User: How does an antibody grip a helix and adjoining loop whose surface mixes acidic, basic and small polar side chains? That is the problem posed by this DUF3107 domain-containing protein from Actinomycetes.

The target sequence is: MEVKIGIADSNRELVFKTGMSPEDVRSRVETALTADSKAVLELEDEKGRSFLVSTDKVAYVEIGETVRRPVGFLS

The starting antibody Fv is: VH: EVQLEQSGAELMKPGASVKISCKATGYTSSIAAFEWIKQRPGHSLEWIGEILLYTQKSYYNEKVKGKVTFTADASSNTAYMQLSSLTSEDSAVYYCARRIRADSYWGQGTTLTVSS VL: DIELTQSPATLSVTPGDSVSLSCRASQSVDDILHWYQQKSHESPRLLIKYASELQSGIPSRFSGSGSGTDFTLSINSVETEDFGVYFCQQRKNNRSTFGGGTKLDIK

The two are predicted to dock like this:
């Protein structure tokens, strides 16, 4: 799954693939962005590399599409 | 552009329970904290606690433990507060506030009147 | 709980005056202190976050300063729409409290 993190006051965007589920990514983003003090958003890529970003520098987080069933397919 | 709408005023008898809702609309995400705040007439604001919309994790003021229960529905961007065993001390305006970091948007308040 | 003491309780001023409102915490809250305005019959509105950061859409005549235990909200040249009650809030360690408020009245 692809994740993009937009960095405030910069044209930089962190883009990586993660083995984390979309639910786990959302949970970590919510916990970090609703923390009372300056916090760090930490996510892992497929190779186990950690990305740590200060929450006051996070402009957005884009969670890549999960696999979706096309309209008209039957299970 | 975020707007919060709370459920309408409630008139309740002592010992009853009530559930107040708070729905966020407009350009919203499925992640946020929803805070609940009490204000009695002529008194300051009292923080009751908060619930995280997606993870459903709740944090309560110790003074309201056992009195208040938070729930949330992430798909509808709605938070709920249930107050139990109502007394006249629970008569107040109750606000919800939706927060990401320190950025908060407040609902219009819900007036609860508890009278015998 | 961290107690927040606001002073003065009431401040009467004429439009155009400059004022300072105090909020003192019983223990350090670092910079996790926010200021709100509540006008009569309205919900509170965020003015200042993290002691000194002006919220988007708030006039620049509002400013905040301080850290630790002593915080100040300043209003330069008060306008008639500024009258109301001002509250400070701390949110250290996921445990929030509010101050008792300062009422800003027209003289």
């Amino acid at each position: 799954m692809e994740v993009k993190i937009g960095i405030a006051d910069s044209n930089r965007e962190l883009v990586f693939k993660t083995g984390m589920s979309p639910e786990d990514v959302r949970s970590r983003v919510e916990t970090a962005l609703t923390a009372d003090s300056k916090a760090v958003l930490e996510l892992e890529d497929e190779k186990g590399r950690s990305f740590l970003v200060s929450t006051d520098k996070v402009a957005y987080v884009e969670i890549g599409e999960t696999v979706r069933r096309p309209v008209g397919f039957l299970s | 552009e975020v707007q919060l709408e709370q459920s309408g005023a409630e008139l309740m008898k002592p010992g009853a329970s009530v559930k107040i809702s708070c729905k966020a609309t407009g350009y919203t995400s499925s992640i946020a904290a929803f805070e609940w705040i009490k204000q009695r007439p002529g008194h300051s604001l009292e923080w009751i606690g908060e619930i995280l919309l997606y993870t459903q994790k709740s944090y309560y003021n110790e003074k309201v433990k056992g009195k208040v229960t938070f729930t949330a529905d992430a798909s509808s961007n709605t938070a709920y507060m249930q107050l139990s065993s109502l007394t006249s001390e629970d008569s107040a305006v109750y606000y919800c506030a939706r927060r990401i970091r320190a950025d908060s948007y407040w609902g219009q308040g819900t007036t609860l009147t508890v009278s015998s | 709980d961290i107690e927040l003491t606001q002073s003065p309780a009431t401040l009467s001023v004429t439009p155009g005056d400059s004022v300072s409102l105090s909020c003192r915490a019983s223990q350090s809250v670092d910079d996790i202190l926010h200021w709100y305005q509540q006008k009569s019959h309205e919900s509170p509105r965020l003015l200042i976050k993290y002691a000194s950061e002006l919220q988007s859409g708030i006039p620049s005549r509002f400013s905040g300063s301080g850290s630790g235990t002593d915080f100040t909200l300043s209003i330069n040249s008060v306008e008639t729409e500024d009258f109301g009650v001002y509250f400070c809030q701390q949110r250290k360690n996921n445990r929030s409290t509010f101050g008792g408020g300062t009422k800003l009245d027209i003289k």

Model: Polar groups give up water on binding, so they need suitably placed partners in return. Every structure and binding effect described here is a computational prediction, not a measurement. Numbering is sequential along each chain.

In the starting model, the first and second heavy-chain loops gather around target E30 on the helix. The third reaches target L33, T34 and T55, while the light chain meets target D36 and S37 in the loop.

User: Which direction does predicted affinity move with heavy-chain L53→I and R99→F?

Model: Sharply downward. Originally, the backbone of heavy-chain L53 hydrogen-bonds to target E30, and heavy-chain R99 bonds to the backbone of target T34. Phenylalanine's side chain cannot donate that bond, which may matter, but this candidate has no reliable modelled placement to show it.

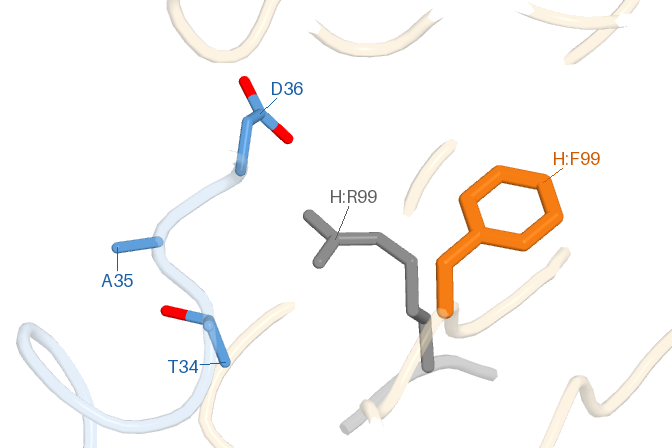
Heavy-chain R99→F is overlaid on the earlier pose near target T34, A35 and D36, with the old side chain gray, the new one orange and target residues blue. The close-ups each come from a single predicted structure, whose polar contacts are dashed; the text counts only contacts that most of the models share.

User: Do heavy-chain Y54→W and T55→H, with light-chain Y50→R and R91→N, hold the target more firmly than the best design so far?

Model: No, less firmly, by prediction. Heavy-chain Y54 lies against target E23, R26 and S27, and heavy-chain T55 bonds to target E30 through both backbone and side chain. Larger rings might crowd that arrangement. Light-chain R91 rests on target D36, which light-chain Y50 only grazes. The new contacts are uncertain, so no single mutation takes the blame.

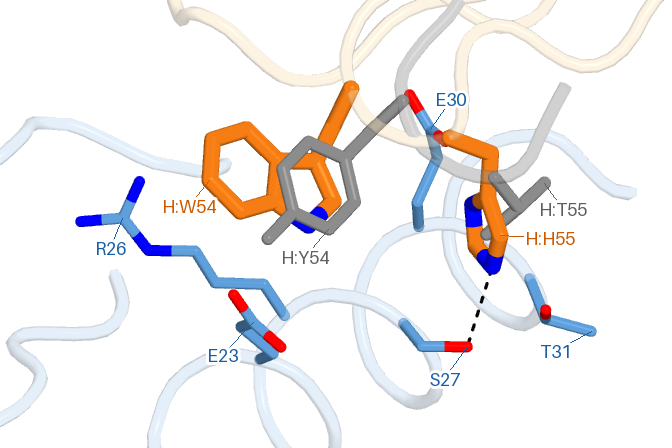
Heavy-chain Y54→W and T55→H are shown with target E23, R26, S27 and E30.

User: How's binding affected by heavy-chain A33→L, R99→V and R101→T, plus light-chain N93→Y?

Model: Very negatively, the prediction says. Heavy-chain A33 fits against target T34, while heavy-chain R99 and R101 reach the backbones of target T34 and T55. Valine and threonine probably lack that reach, though no dependable pose emerges. Light-chain N93 has little contact to lose.

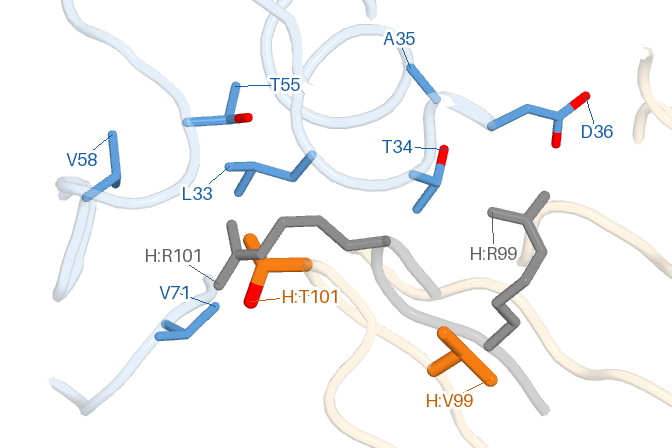
Heavy-chain R101→T and R99→V appear with target L33, T34, D36 and T55.

User: For heavy-chain Y54→R with light-chain N94→S, indicate the direction of any change in binding.

Model: Downward: predicted binding deteriorates greatly. An arginine replaces the ring beside target R26, where like charges could repel. Light-chain N94 bonds to target D36 through its backbone, which serine could also do in principle. Where this candidate sits is unresolved, so repulsion remains a guess.

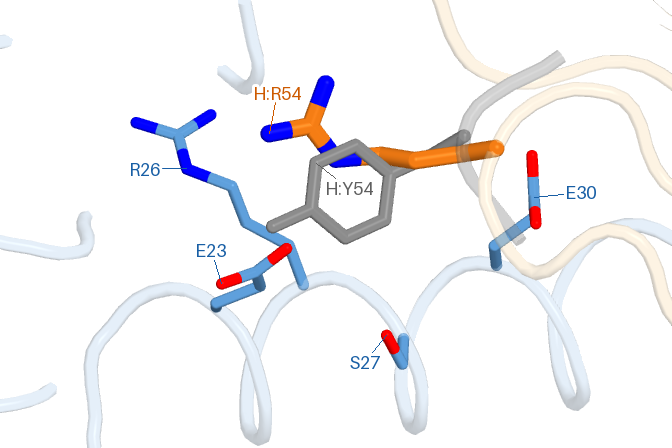
Heavy-chain Y54→R is drawn with target E23, R26, S27 and E30.

User: Give me a call on heavy-chain I31→P, A32→V and L53→I, with light-chain Y50→P: keep, cut, or indifferent?

Model: Cut; expected binding is far worse. Heavy-chain I31 covers target V29 and E30, and the backbones of heavy-chain A32 and L53 bond to that glutamate. Proline and beta-branched residues restrict backbone shape and might misalign these bonds, but there is no trustworthy structure to check.

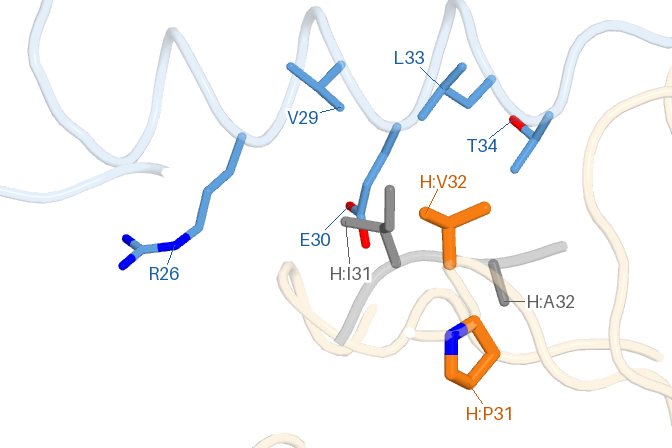
Heavy-chain A32→V and I31→P are shown near target V29, E30 and T34.

User: Which way does affinity go with heavy-chain A32→G, L52→G and T55→E, plus light-chain N94→K?

Model: Steeply downward in the prediction. Glycine removes the heavy-chain L52 side chain that rests on target E30 and T34. Glutamate at heavy-chain 55 puts a negative charge where threonine bonds to the already negative target E30. Either could be costly, though the binding geometry is left undetermined.

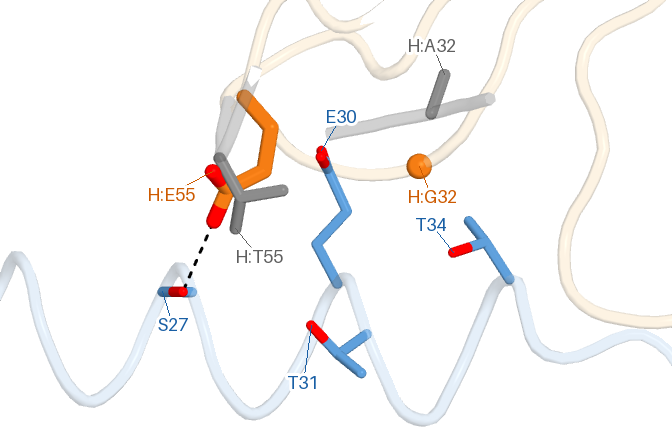
Heavy-chain T55→E and A32→G appear with target S27, E30 and T34.

User: I'm curious whether heavy-chain L52→N and light-chain N93→Y give a firmer hold than the best design so far.

Model: No, a much weaker one is predicted, with no convincing pose. Light-chain N93 only brushes target D36, whereas heavy-chain L52 sits against target E30 and T34. Even polar residues offer carbon surfaces for packing, and asparagine may cover them poorly. The added tyrosine could also contribute.

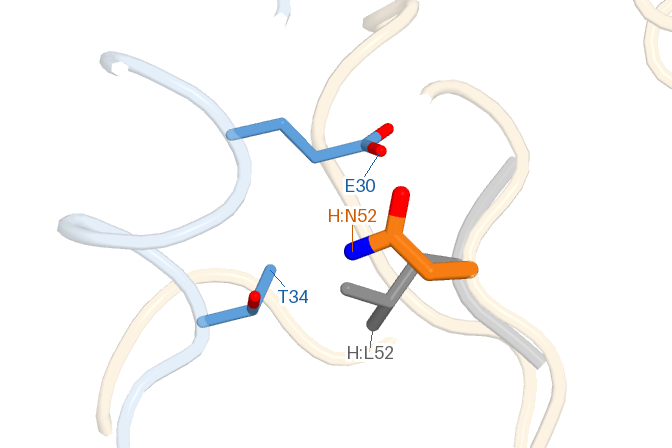
Heavy-chain L52→N is overlaid on the earlier pose beside target E30 and T34.

User: What do heavy-chain Y54→N and light-chain R95→N do to binding?

Model: They affect it negatively, as modelled. Light-chain R95 makes no lasting contact with the target, so suspicion falls on losing the heavy-chain ring that spans target E23, R26 and S27. The candidate cannot be placed with confidence, and an indirect light-chain effect remains possible.

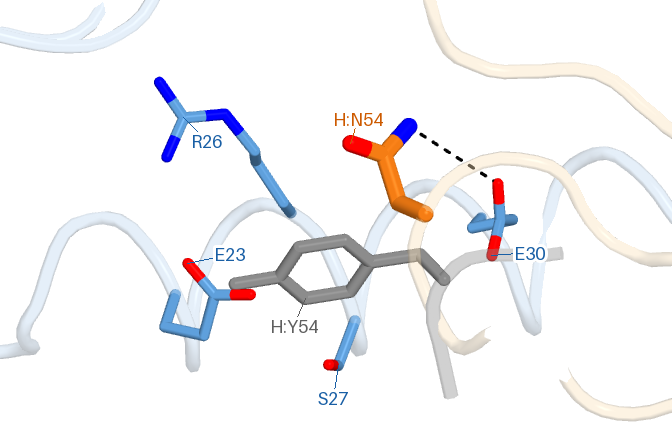
Heavy-chain Y54→N is shown with target E23, R26, S27 and E30.

User: For heavy-chain L53→R and Y54→F, indicate the direction of any change.

Model: Downward: computed binding deteriorates. Both positions keep their backbone bonds to target E30, and phenylalanine still touches target E23 and R26, but it loses target S27. Nearby, heavy-chain I31 leaves target V29, and heavy-chain A32 loses its bond to target E30. The pair seems to loosen the neighbouring loop's fit.

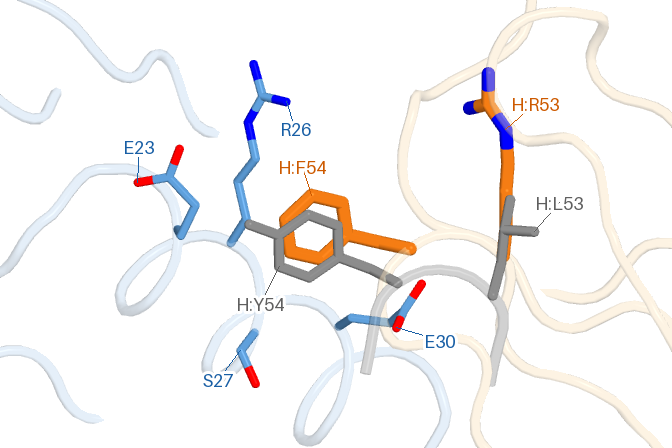
Heavy-chain Y54→F and L53→R are drawn with target E23, R26, S27 and E30.

User: Keep, cut, or indifferent on heavy-chain I31→L, L52→I and R101→P, with light-chain N93→T?

Model: Cut; predicted binding falls a long way. The leucine and isoleucine swaps reshape the packing around target E30. Heavy-chain R101 shares a backbone-to-backbone bond with target L33 and also reaches target T55. Proline has neither a backbone NH nor a long side chain, making it a plausible culprit, though no reliable pose confirms this.

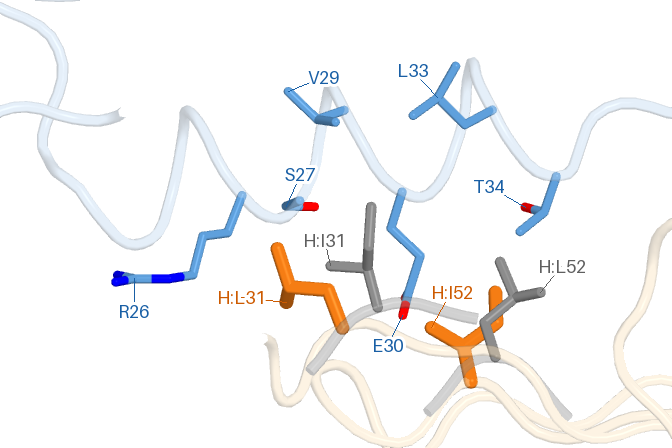
Heavy-chain I31→L and L52→I are overlaid on the earlier pose near target V29, E30 and T34.

User: Which direction does affinity move with heavy-chain S30→D and light-chain Y50→R?

Model: Upward, by prediction, and this becomes the best design so far. Both original residues only skim the target. Now heavy-chain D30 forms a salt bridge with target R26, and light-chain R50 bonds to the backbone of target D36, although it lies against the like-charged target K38. Heavy-chain I100 and R101 also pick up target F73.

The new polar contacts probably help, but the credit is shared. Light-chain Y50→R also appears in an earlier, weaker candidate, so it guarantees nothing.

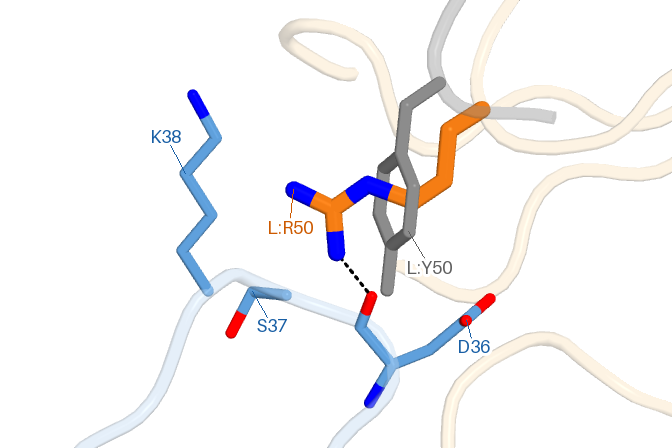
Light-chain Y50→R is shown with target D36, S37 and K38.

User: Do heavy-chain A32→I, L52→T and Y105→F, with light-chain R50→P, bind more firmly than that design?

Model: No, far less firmly, according to the model. Proline removes the side chain that bonds to target D36, while heavy-chain 32 and 52 both gain beta branches beside target E30. Heavy-chain Y105 has no persistent contact. Damage at both helix and loop is conceivable, but the new arrangement is unclear.

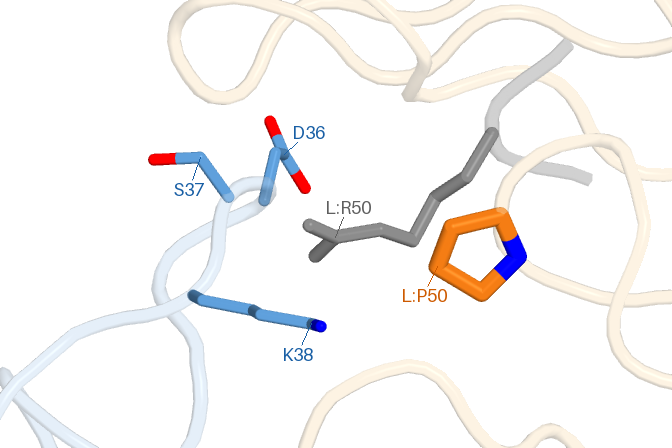
Light-chain R50→P appears with target D36, S37 and K38.

User: How's binding affected by heavy-chain I31→V and R101→Y?

Model: Negatively, in the prediction. Valine still touches target E30 but loses isoleucine's contact with target F73. Tyrosine retains the backbone bond to target L33, yet gives up arginine's packing on target L33 and F73 and its bonds to the backbones of target T55 and F73. Arginine's flexible reach appears to suit this spot, though valine may share the cost.

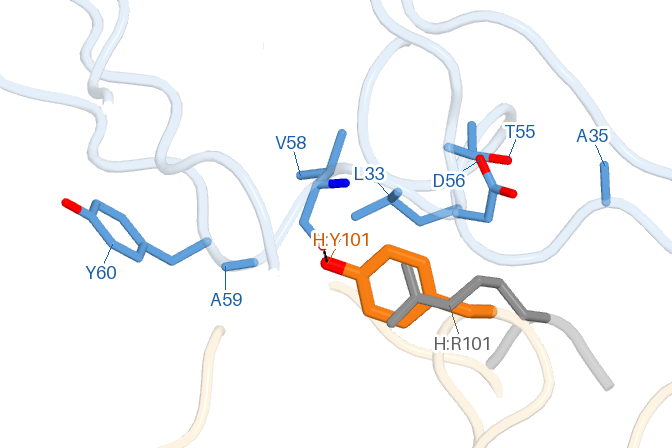
Heavy-chain R101→Y is drawn with target L33, T55, D56 and V58.

User: For heavy-chain Y27→F, A32→T, T55→V and I100→T, indicate the direction of any change.

Model: Downward: expected binding deteriorates severely. Valine resembles threonine in shape but lacks the hydroxyl with which heavy-chain T55 bonds to target E30. Heavy-chain 32 also grows beside that glutamate, and heavy-chain 100 loses nonpolar bulk against target F73. Heavy-chain Y27 has no regular target contact. Without a credible pose, these effects stay entangled.

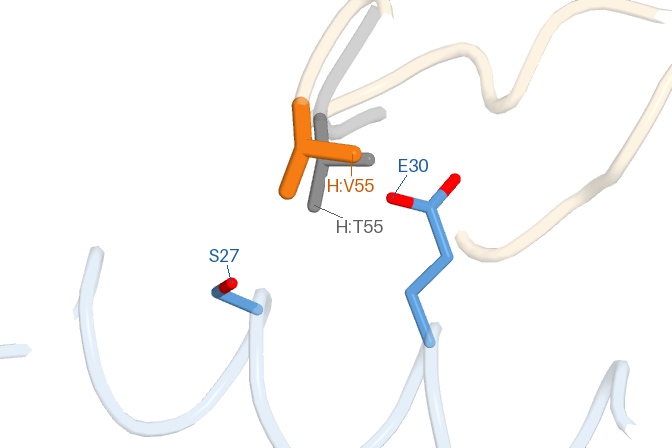
Heavy-chain T55→V is shown with target S27 and E30.

User: What's your call on heavy-chain I31→E, L53→F and S58→A, with light-chain N94→R?

Model: Keep; predicted binding improves, making this the best design so far. Heavy-chain E31 forms a salt bridge with target R26 and lies against target V29 and E30, where isoleucine touches target E30 and F73. Light-chain N94 has no stable contact by this stage, but arginine there bonds to target T34's side chain and the backbones of target T31 and T34, and rests on target A35.

Heavy-chain F53 preserves the backbone bond to target E30, and heavy-chain 58 stays out of contact. Heavy-chain Y54 loses target E23, and heavy-chain R101 loses target F73. The new polar contacts seem to outweigh those losses, though no mutation is isolated.

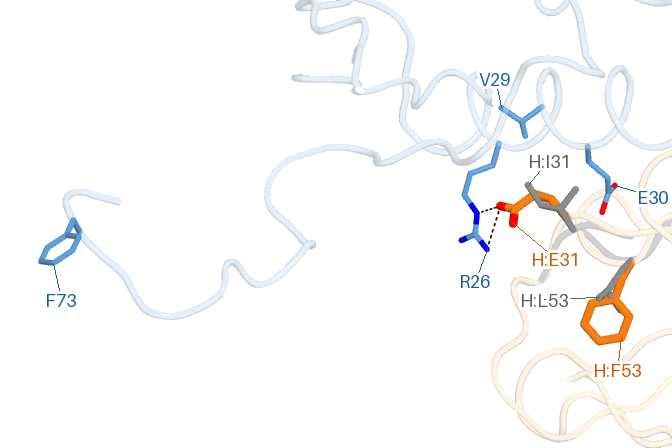
Heavy-chain I31→E and L53→F appear with target R26, V29, E30 and F73.

User: Which way does affinity move with heavy-chain E31→R and Y54→G, plus light-chain I32→V and R91→S?

Model: Far downward, as computed. Heavy-chain R31 puts a like charge beside target R26 in place of a salt bridge, and glycine abandons the ring's packing on target R26 and S27. Light-chain V32 keeps its contacts, while light-chain S91 trades a salt bridge to target D36 for a hydrogen bond.

The antibody shifts. Heavy-chain R99 and A102 engage target D36, but heavy-chain D30, A32 and R99 lose their bonds to target R26, E30 and T34, respectively. The gains at the loop apparently cannot repay the losses along the helix.

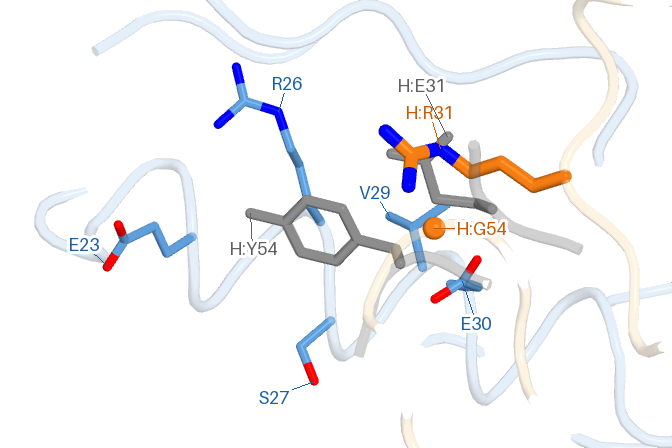
Heavy-chain E31→R and Y54→G are drawn with target R26, S27, V29 and E30.

User: Which design is best overall, and what does this target want?

Model: The best carries heavy-chain S30→D, I31→E, L53→F and S58→A, with light-chain Y50→R and N94→R. It is predicted to bind far better than the start, and its modelled interface is moderately confident.

Its sequence is: VH: EVQLEQSGAELMKPGASVKISCKATGYTSDEAAFEWIKQRPGHSLEWIGEILFYTQKAYYNEKVKGKVTFTADASSNTAYMQLSSLTSEDSAVYYCARRIRADSYWGQGTTLTVSS VL: DIELTQSPATLSVTPGDSVSLSCRASQSVDDILHWYQQKSHESPRLLIKRASELQSGIPSRFSGSGSGTDFTLSINSVETEDFGVYFCQQRKNRRSTFGGGTKLDIK

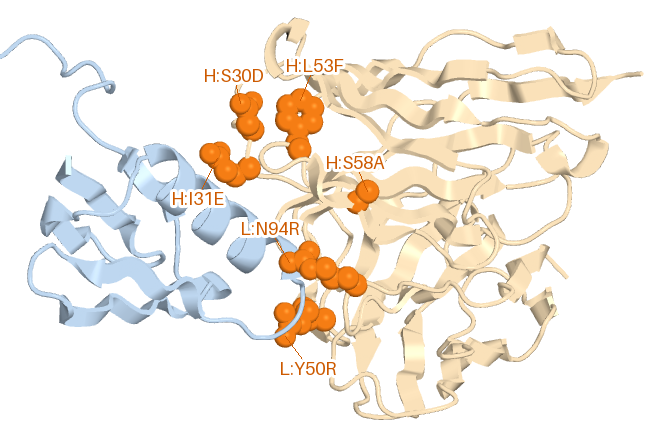
The final complex shows the target in pale blue and the binder in pale orange, with side chains that differ from the start as orange spheres.

The predictions favor acidic side chains at heavy-chain 30 and 31, facing target R26. Around target E30, they favor backbone bonds from heavy-chain 32, 53 and 54, a small alanine at 32, leucine packing at 52, tyrosine along the helix at 54, and threonine's hydroxyl at 55.

Further along, they favor long hydrogen-bond donors. Heavy-chain R99 and R101 reach the backbones of target T34 and T55, and light-chain R94 reaches target T31 and T34. Target D36 is met by light-chain R50, R91 and H34, with light-chain I32 packed alongside.

Since the mutations come in groups, the cautions are inferences: avoid positive charge facing target R26, negative charge at heavy-chain 55, prolines in the contact loops, and replacing heavy-chain A32, L52, Y54, T55, R99 or R101.